A minibinder for a UspA domain-containing protein

The binder covered a largely hydrophobic surface of a UspA domain-containing protein, formed by the edge of the target's β-sheet, the neighbouring helices and both ends of its chain. All structures and outcomes described here were computed, with each design judged at its predicted interface, and none was measured.

Target sequence: MLSHLLVGYDGSESAKHAFQFAVELARLCQARIRVVSVLQVSEGGADACALLMAETNNERLEEIRSELAALAPAAMDRIEIVVLHGSPGDLILEQVRQYDIDHIVLGHTERGALARWLVGSVSADMLARAHLPVTIVP

Starting binder, 63 residues: MIIIFMPFGKSYEAIANELEKEFSAEELERVRVVEVSGSDRVYSEEDIKAIIEVIKKAIRENR

This is the structural model for those sequences.
Amino acid sequence: MLSHLLVGYDGSESAKHAFQFAVELARLCQARIRVVSVLQVSEGGADACALLMAETNNERLEEIRSELAALAPAAMDRIEIVVLHGSPGDLILEQVRQYDIDHIVLGHTERGALARWLVGSVSADMLARAHLPVTIVP
Amino acid sequence: MIIIFMPFGKSYEAIANELEKEFSAEELERVRVVEVSGSDRVYSEEDIKAIIEVIKKAIRENR
């Protein structure tokens, strides 16, 4: 039985569609949802942003929480949200192992860290290493 | 397009067959089920049914 879903979320319309897909699937399976947002560090802002990154994480997390609550208020008690920095493929695989994820749901986007991950050769390697279902939603 | 990567051949076939029963070939262009190599993890009949139901809902809502 599916019990713990991972949703990649960057705020795009396809990410919102992916989240809604995951909410419905979690409802049918009585599963929890872990929403993972991976932030890219801009080339020009990394050093100046140590304190700003902490504030940005809190602000981004609350933005995501508000957006998801608007999309699926009844599901919020089964949702955890995390904002991470780094390589999307590696971070998602780490989340899968650490939190016993059994299904990944991602939006198809042309921009951002998730898009680079899905288009590059990392996506094929990630799928081979994940050993679980992955759903891509437009 | 909704793309589903499944680690098992039987689960892939079950999903594909059920979708063909419910949707035309044109509607199915919006869904792709891809088998990937992986462990022999077993997914329950209930999990497969849940996945199919969510796919059907997503296709109908995004016509």

In the starting model, the binder's first strand paired with the target's edge strand through backbone hydrogen bonds from I3 to target I136 and from F5 to target V134. The binder's third helix lay across target L2, F21, E24, L25 and L28, with a salt bridge from K57 to target E24. Each step mutated the best binder so far, termed the parent sequence, and was compared with it.

Step 1. The loop mutation S39P was combined with A58Y in the third helix. S39 had only grazed target H131, and A58 had hardly reached target F21. The modelled interaction got stronger, and this variant became the parent sequence. P39 rested against target H131, while Y58 contacted target V137 and P138 and hydrogen-bonded to the P138 backbone. Binder R41 also gained contact with target P133, and Y43 a hydrogen bond to target H103. Both new rings probably covered previously unused surface, although their contributions were not separated.

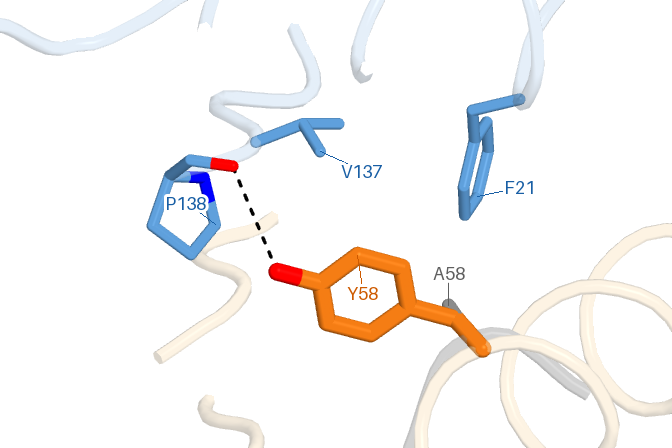
A58Y near target F21, V137 and P138, with the old side chain in gray, the new one in orange and target residues in blue. Throughout, dashed lines are the polar contacts of just the one model drawn; the text goes by what most predictions agree on, which may be fewer bonds.

Step 2. I4K in the first strand was paired with S37A in the loop. I4 had made marginal contact with target V134 and T135, as had S37 with target A128. By the model, the variant was much less likely to bind, and it was discarded. Neither new residue held a steady contact, and the pose shifted. Binder V36 reached target V134, but F5 lost its backbone bond to that residue and its contacts with target L127 and I136. A charge in a hydrophobic strand may have disturbed the pairing, though S37A could have contributed.

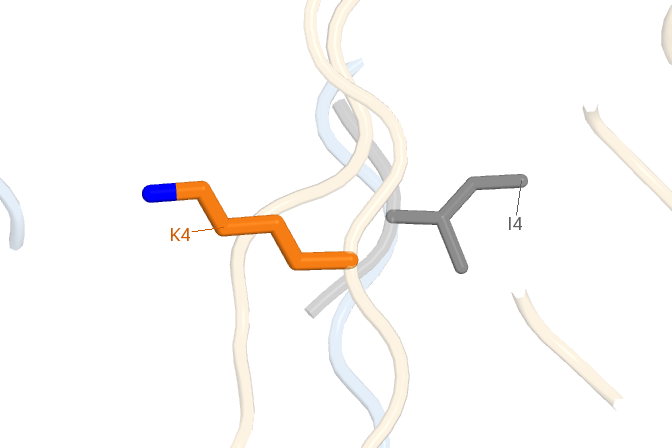
I4K, with the old binder laid onto the new pose and no target residue close enough to be drawn.

Step 3. A50I and Y58W enlarged two residues of the third helix. A50 had touched target L28, and Y58 had engaged target V137 and P138. The pair was expected to reduce affinity sharply and was not kept. I50 added contact with target C29, but binder I51 lost target L25. W58 still touched target P138, without the hydrogen bond or the V137 contact. Tryptophan lacks tyrosine's hydroxyl, and a branched residue at 50 may have displaced the helix, so either could have been responsible.

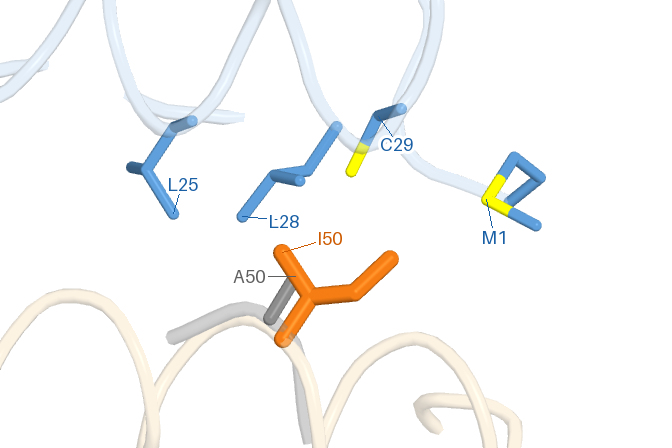
A50I near target M1, L25, L28 and C29.

Step 4. P39E replaced the loop proline that lay against target H131. The modelled interaction got weaker, so proline stayed. E39 still contacted target H131, leaving the contacts uninformative. Proline may have helped by restricting the loop's conformation.

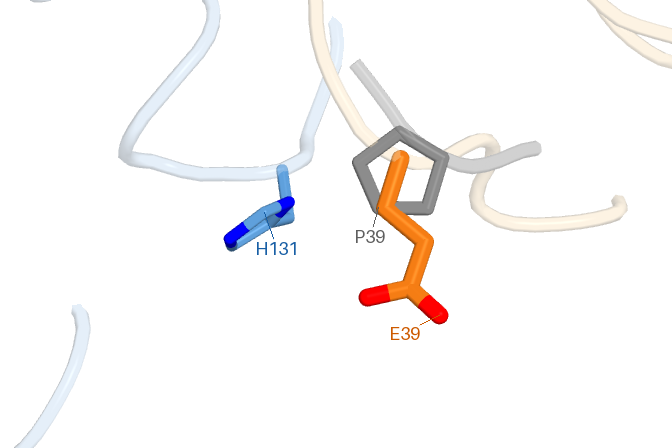
P39E beside target H131.

Step 5. I4A shortened the strand residue that skirted target V134 and T135. Predicted affinity fell steeply, and the parent sequence was retained. A4 made the same marginal contacts, and binder G38 gained a backbone hydrogen bond to target H131. However, F5 lost target L127, R41 lost target P133, and Y43 lost its bond to target H103. Together with step 2, this suggested that I4 supported the binder's own structure and thereby positioned other residues.

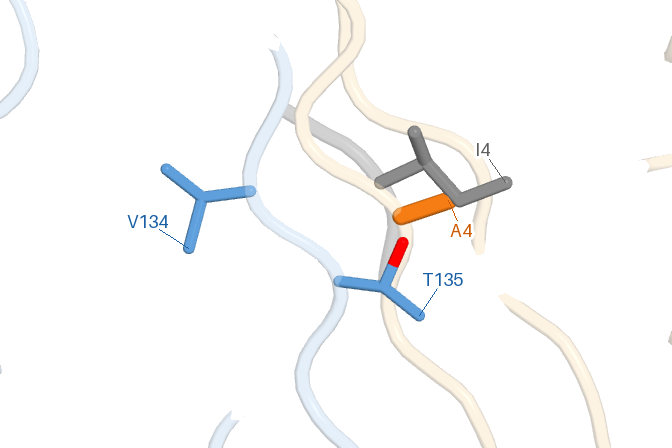
I4A near target V134 and T135.

Step 6. F5Y in the first strand was combined with D47E in the third helix. F5 had touched target L127 and I136 and bonded to the V134 backbone, while D47 had contacted target M1 and L2 and bonded to their backbones. The model rated this variant more likely to bind, and it became the parent sequence. Y5 preserved the phenylalanine's contacts. E47 kept both neighbours and the L2 bond, lost the M1 bond and reached target C29. Binder V42 formed a backbone bond with target M1, which Y43 now also touched. The longer acid may have fitted the target's N-terminus better, but neither mutation was tested alone.

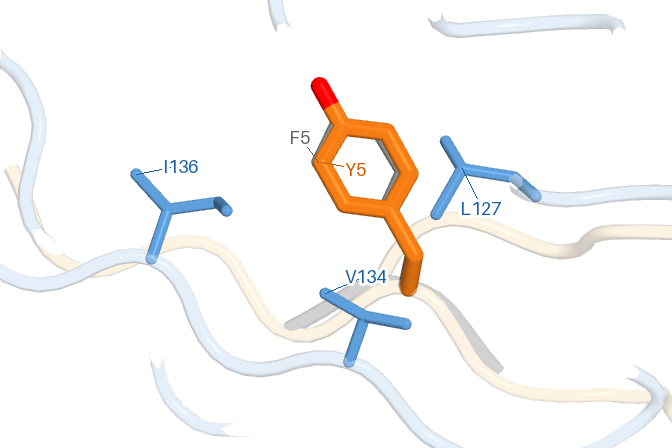
F5Y near target L127, V134 and I136.

Step 7. S37P altered a loop serine that lay at the fringe of target A128 and H131. Predicted affinity was essentially unchanged, and the mutation was not adopted. P37 settled against target A128, a small peripheral contact that apparently brought no net benefit.

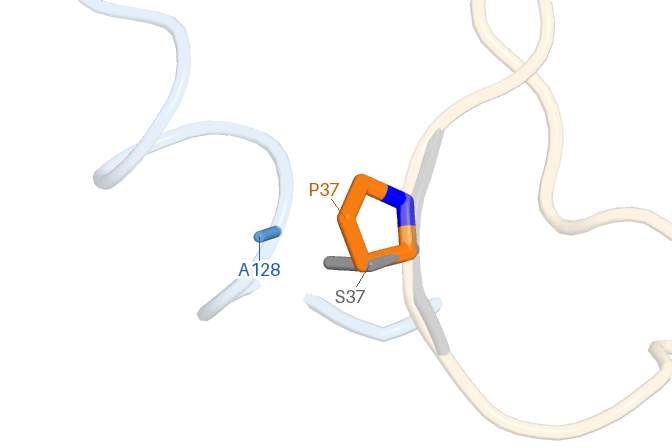
S37P beside target A128.

Step 8. R41P replaced a loop arginine that had contacted target D102 and P133. The mutation was expected to enhance affinity and entered the parent sequence. P41 kept the P133 contact and formed a backbone hydrogen bond with target M1, in place of the one from binder V42. Having no amide hydrogen, proline would accept this bond through its carbonyl. Binder S37 gained a hydrogen bond to target H131, while Y43 lost its contact with target P133 and its bond to the target D102 backbone. The ring probably held the loop in a shape suited to both target M1 and H131.

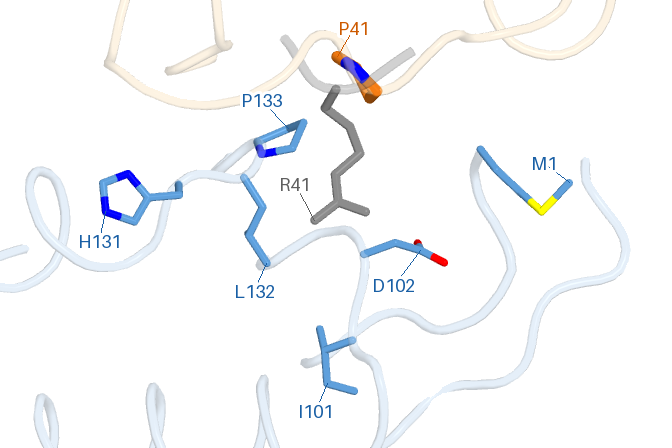
R41P near target M1, D102, H131 and P133.

Step 9. I51N and V54R put polar residues on the third helix. I51 had touched target L2, and V54 had lain against target F21, E24 and L25. The variant was far less likely to bind, by the model, and was dropped. No reliable pose was obtained, so new contacts could not be assigned. Burying an amide and a charge against this mainly nonpolar patch would plausibly be costly.

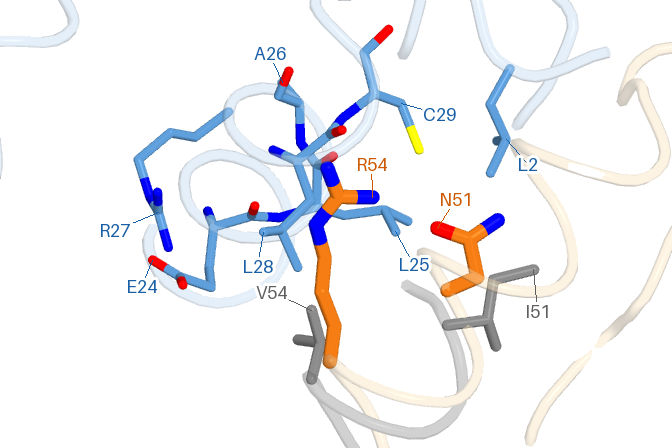
V54R and I51N, laid onto the earlier design's pose, near target L2, E24, L25 and L28.

Step 10. A50M and I51S changed adjacent helix residues that had contacted target L28 and L2, respectively. The modelled interaction got much weaker, and the parent sequence stood. Again the model could not place the binder with confidence. As in step 9, position 51 had become polar, which suggested a need for hydrophobicity there, although methionine at 50 may also have crowded the interface.

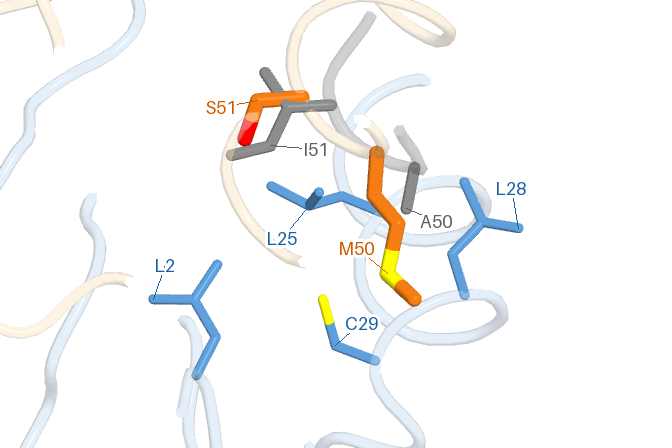
A50M and I51S near target L2, L25, L28 and C29.

Step 11. E47R was paired with V54L. E47 had engaged target M1, L2 and C29, and V54 had covered target F21, E24 and L25. A large loss of affinity was predicted, and neither mutation was kept. R47 left M1 and L2, retained C29, and formed a hydrogen bond to target S3 and a salt bridge with target D102. L54 added target L28. Binder Y43 moved from target M1 toward D102 and P133, and the bonds from P41 to target M1 and S37 to target H131 disappeared. The new interactions apparently did not repay the lost hold on the N-terminus.

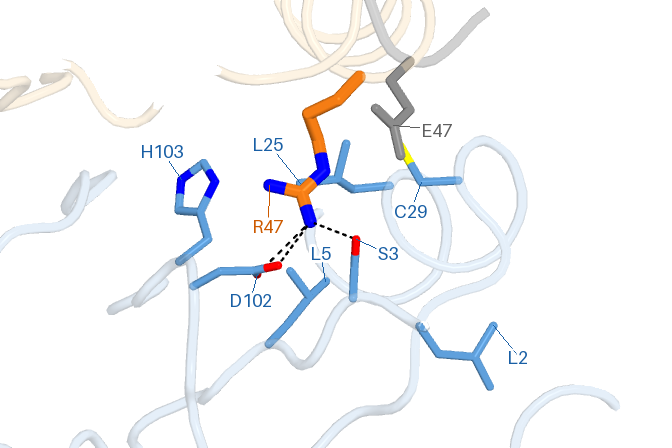
E47R near target L2, S3, C29 and D102.

Step 12. E47K reversed the charge of the same glutamate, which bonded to the target L2 backbone, with no accompanying mutation. The modelled interaction got weaker, so glutamate remained. Like arginine, K47 turned to target S3 and D102, and the same binder loop contacts with target M1 and H131 were lost, although I51 regained target L25. This single mutation supported the inference that engaging the N-terminus was worth more than the salt bridge.

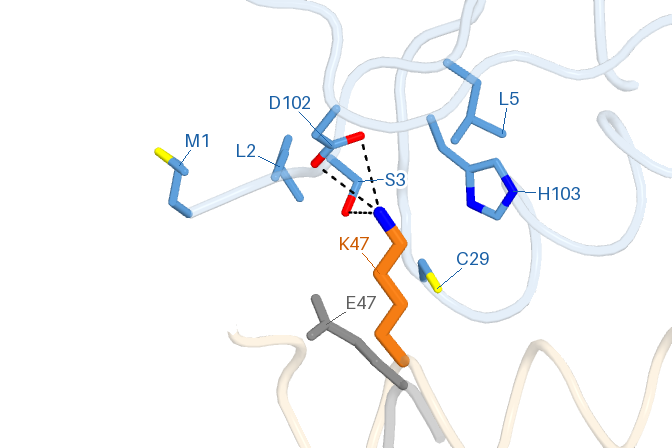
E47K near target M1, L2, S3, C29 and D102.

Step 13. S37E and V42G were made together in the loop. S37 had hydrogen-bonded to target H131, and V42 had only brushed target M1. The variant was about as likely to bind as the parent sequence, by the model, and did not replace it. Both new residues made only marginal contact, while binder Y43 gained target P133 and I51 gained target L25. Either the serine's bond mattered little or these gains offset its loss.

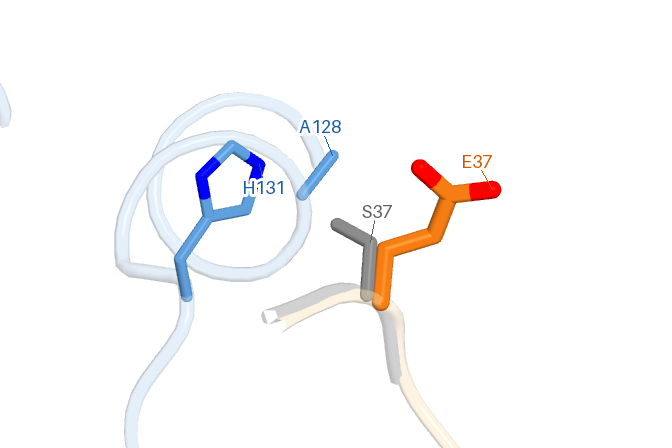
S37E near target A128 and H131.

Step 14. Y5L in the first strand was combined with I55W in the third helix. Y5 had spanned target L127, V134 and I136, and I55 had touched target F21. The pair was expected to reduce affinity greatly and was set aside. L5 kept its contact and backbone bond with target V134 but reached neither L127 nor I136. W55 still touched only F21. Losing the aromatic ring's coverage was a plausible cause, though the bulky tryptophan may also have fitted poorly.

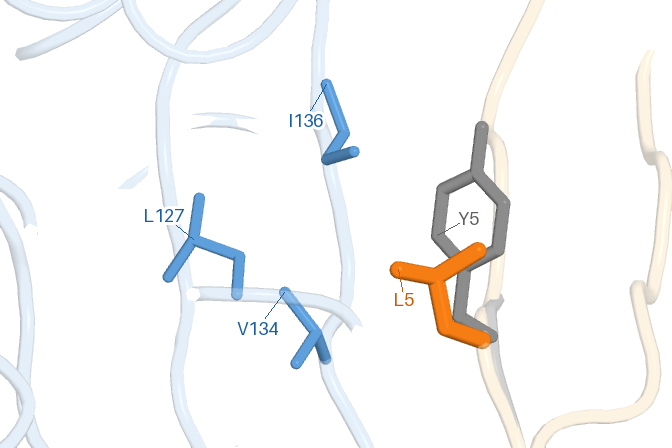
Y5L near target L127, V134 and I136.

Step 15. G38Y and I51F introduced aromatic rings into the loop and third helix. G38 had been at the edge of target H131, and I51 had contacted target L2. The model found the variant much less likely to bind, and it was not carried forward. Y38 lay against target H131, and F51 extended to target L25 and H103, while binder S37 lost its bond to H131. The added contacts did not explain the result. Strain from replacing a loop glycine, or crowding at 51, was possible.

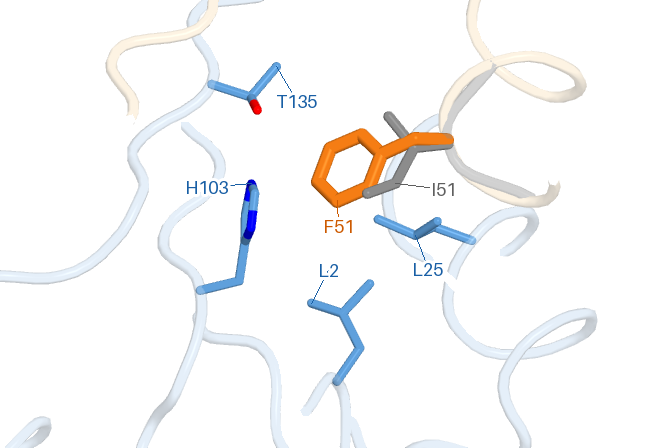
I51F near target L2, L25, H103 and T135.

Step 16. E47V was paired with V54L, replacing the glutamate at target M1, L2 and C29 and the valine at target F21, E24 and L25. The modelled interaction got weaker, leaving the parent sequence in place. V47 touched target L2 and C29 but lost M1 and the hydrogen bond. L54 again added target L28, and binder V42 bonded to the target M1 backbone. Meanwhile I51 lost target L2, K57 its salt bridge with target E24, and Y58 a contact with target H17. Valine cannot replace the carboxylate's bond, and leucine may have shifted the helix, but their effects were not separated.

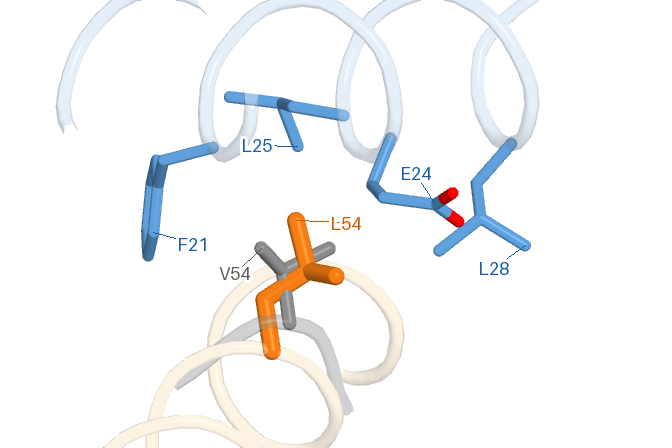
V54L near target F21, E24, L25 and L28.

The best design was that of step 8, carrying F5Y, S39P, R41P, D47E and A58Y. It had a confidently modelled interface and was predicted to be far more likely to bind than the starting design.

Final binder: MIIIYMPFGKSYEAIANELEKEFSAEELERVRVVEVSGPDPVYSEEEIKAIIEVIKKYIRENR

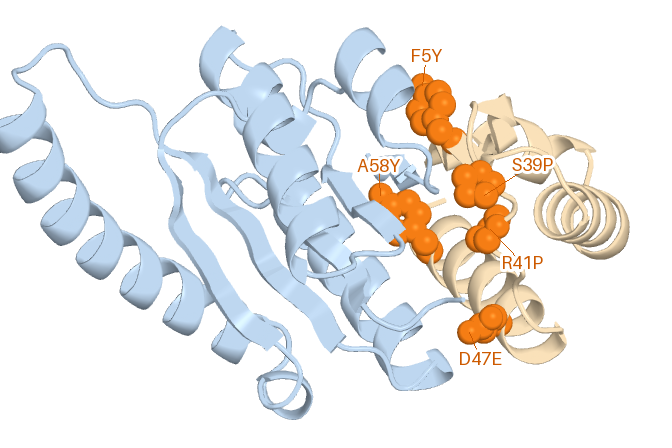
The whole final complex, with the target in pale blue, the binder in pale orange and side chains that differ from the start as orange spheres.

For this target, the predictions favored a binder strand paired through I3 and Y5 with target I136 and V134, followed by M6 and P7 against target P133. An aromatic residue at 5 covered target L127 and I136, and isoleucine at 4 mattered despite little direct contact. Along the helix, they favored compact hydrophobic residues, A50, I51, V54 and I55, against target L2, F21, L25 and L28. These were flanked by K57 at target E24 and by tyrosine at 58 against the target's C-terminus. The target's N-terminus was best engaged by glutamate at 47, with Y43 and P41 alongside. Proline was favored at both 39 and 41, whereas position 37 tolerated change.

The predictions argued against shrinking position 4 or placing a positive charge at 47, even one that formed a salt bridge. Variants with polar or bulkier residues on the helix's hydrophobic face also fared poorly, although those mutations were only tested in pairs.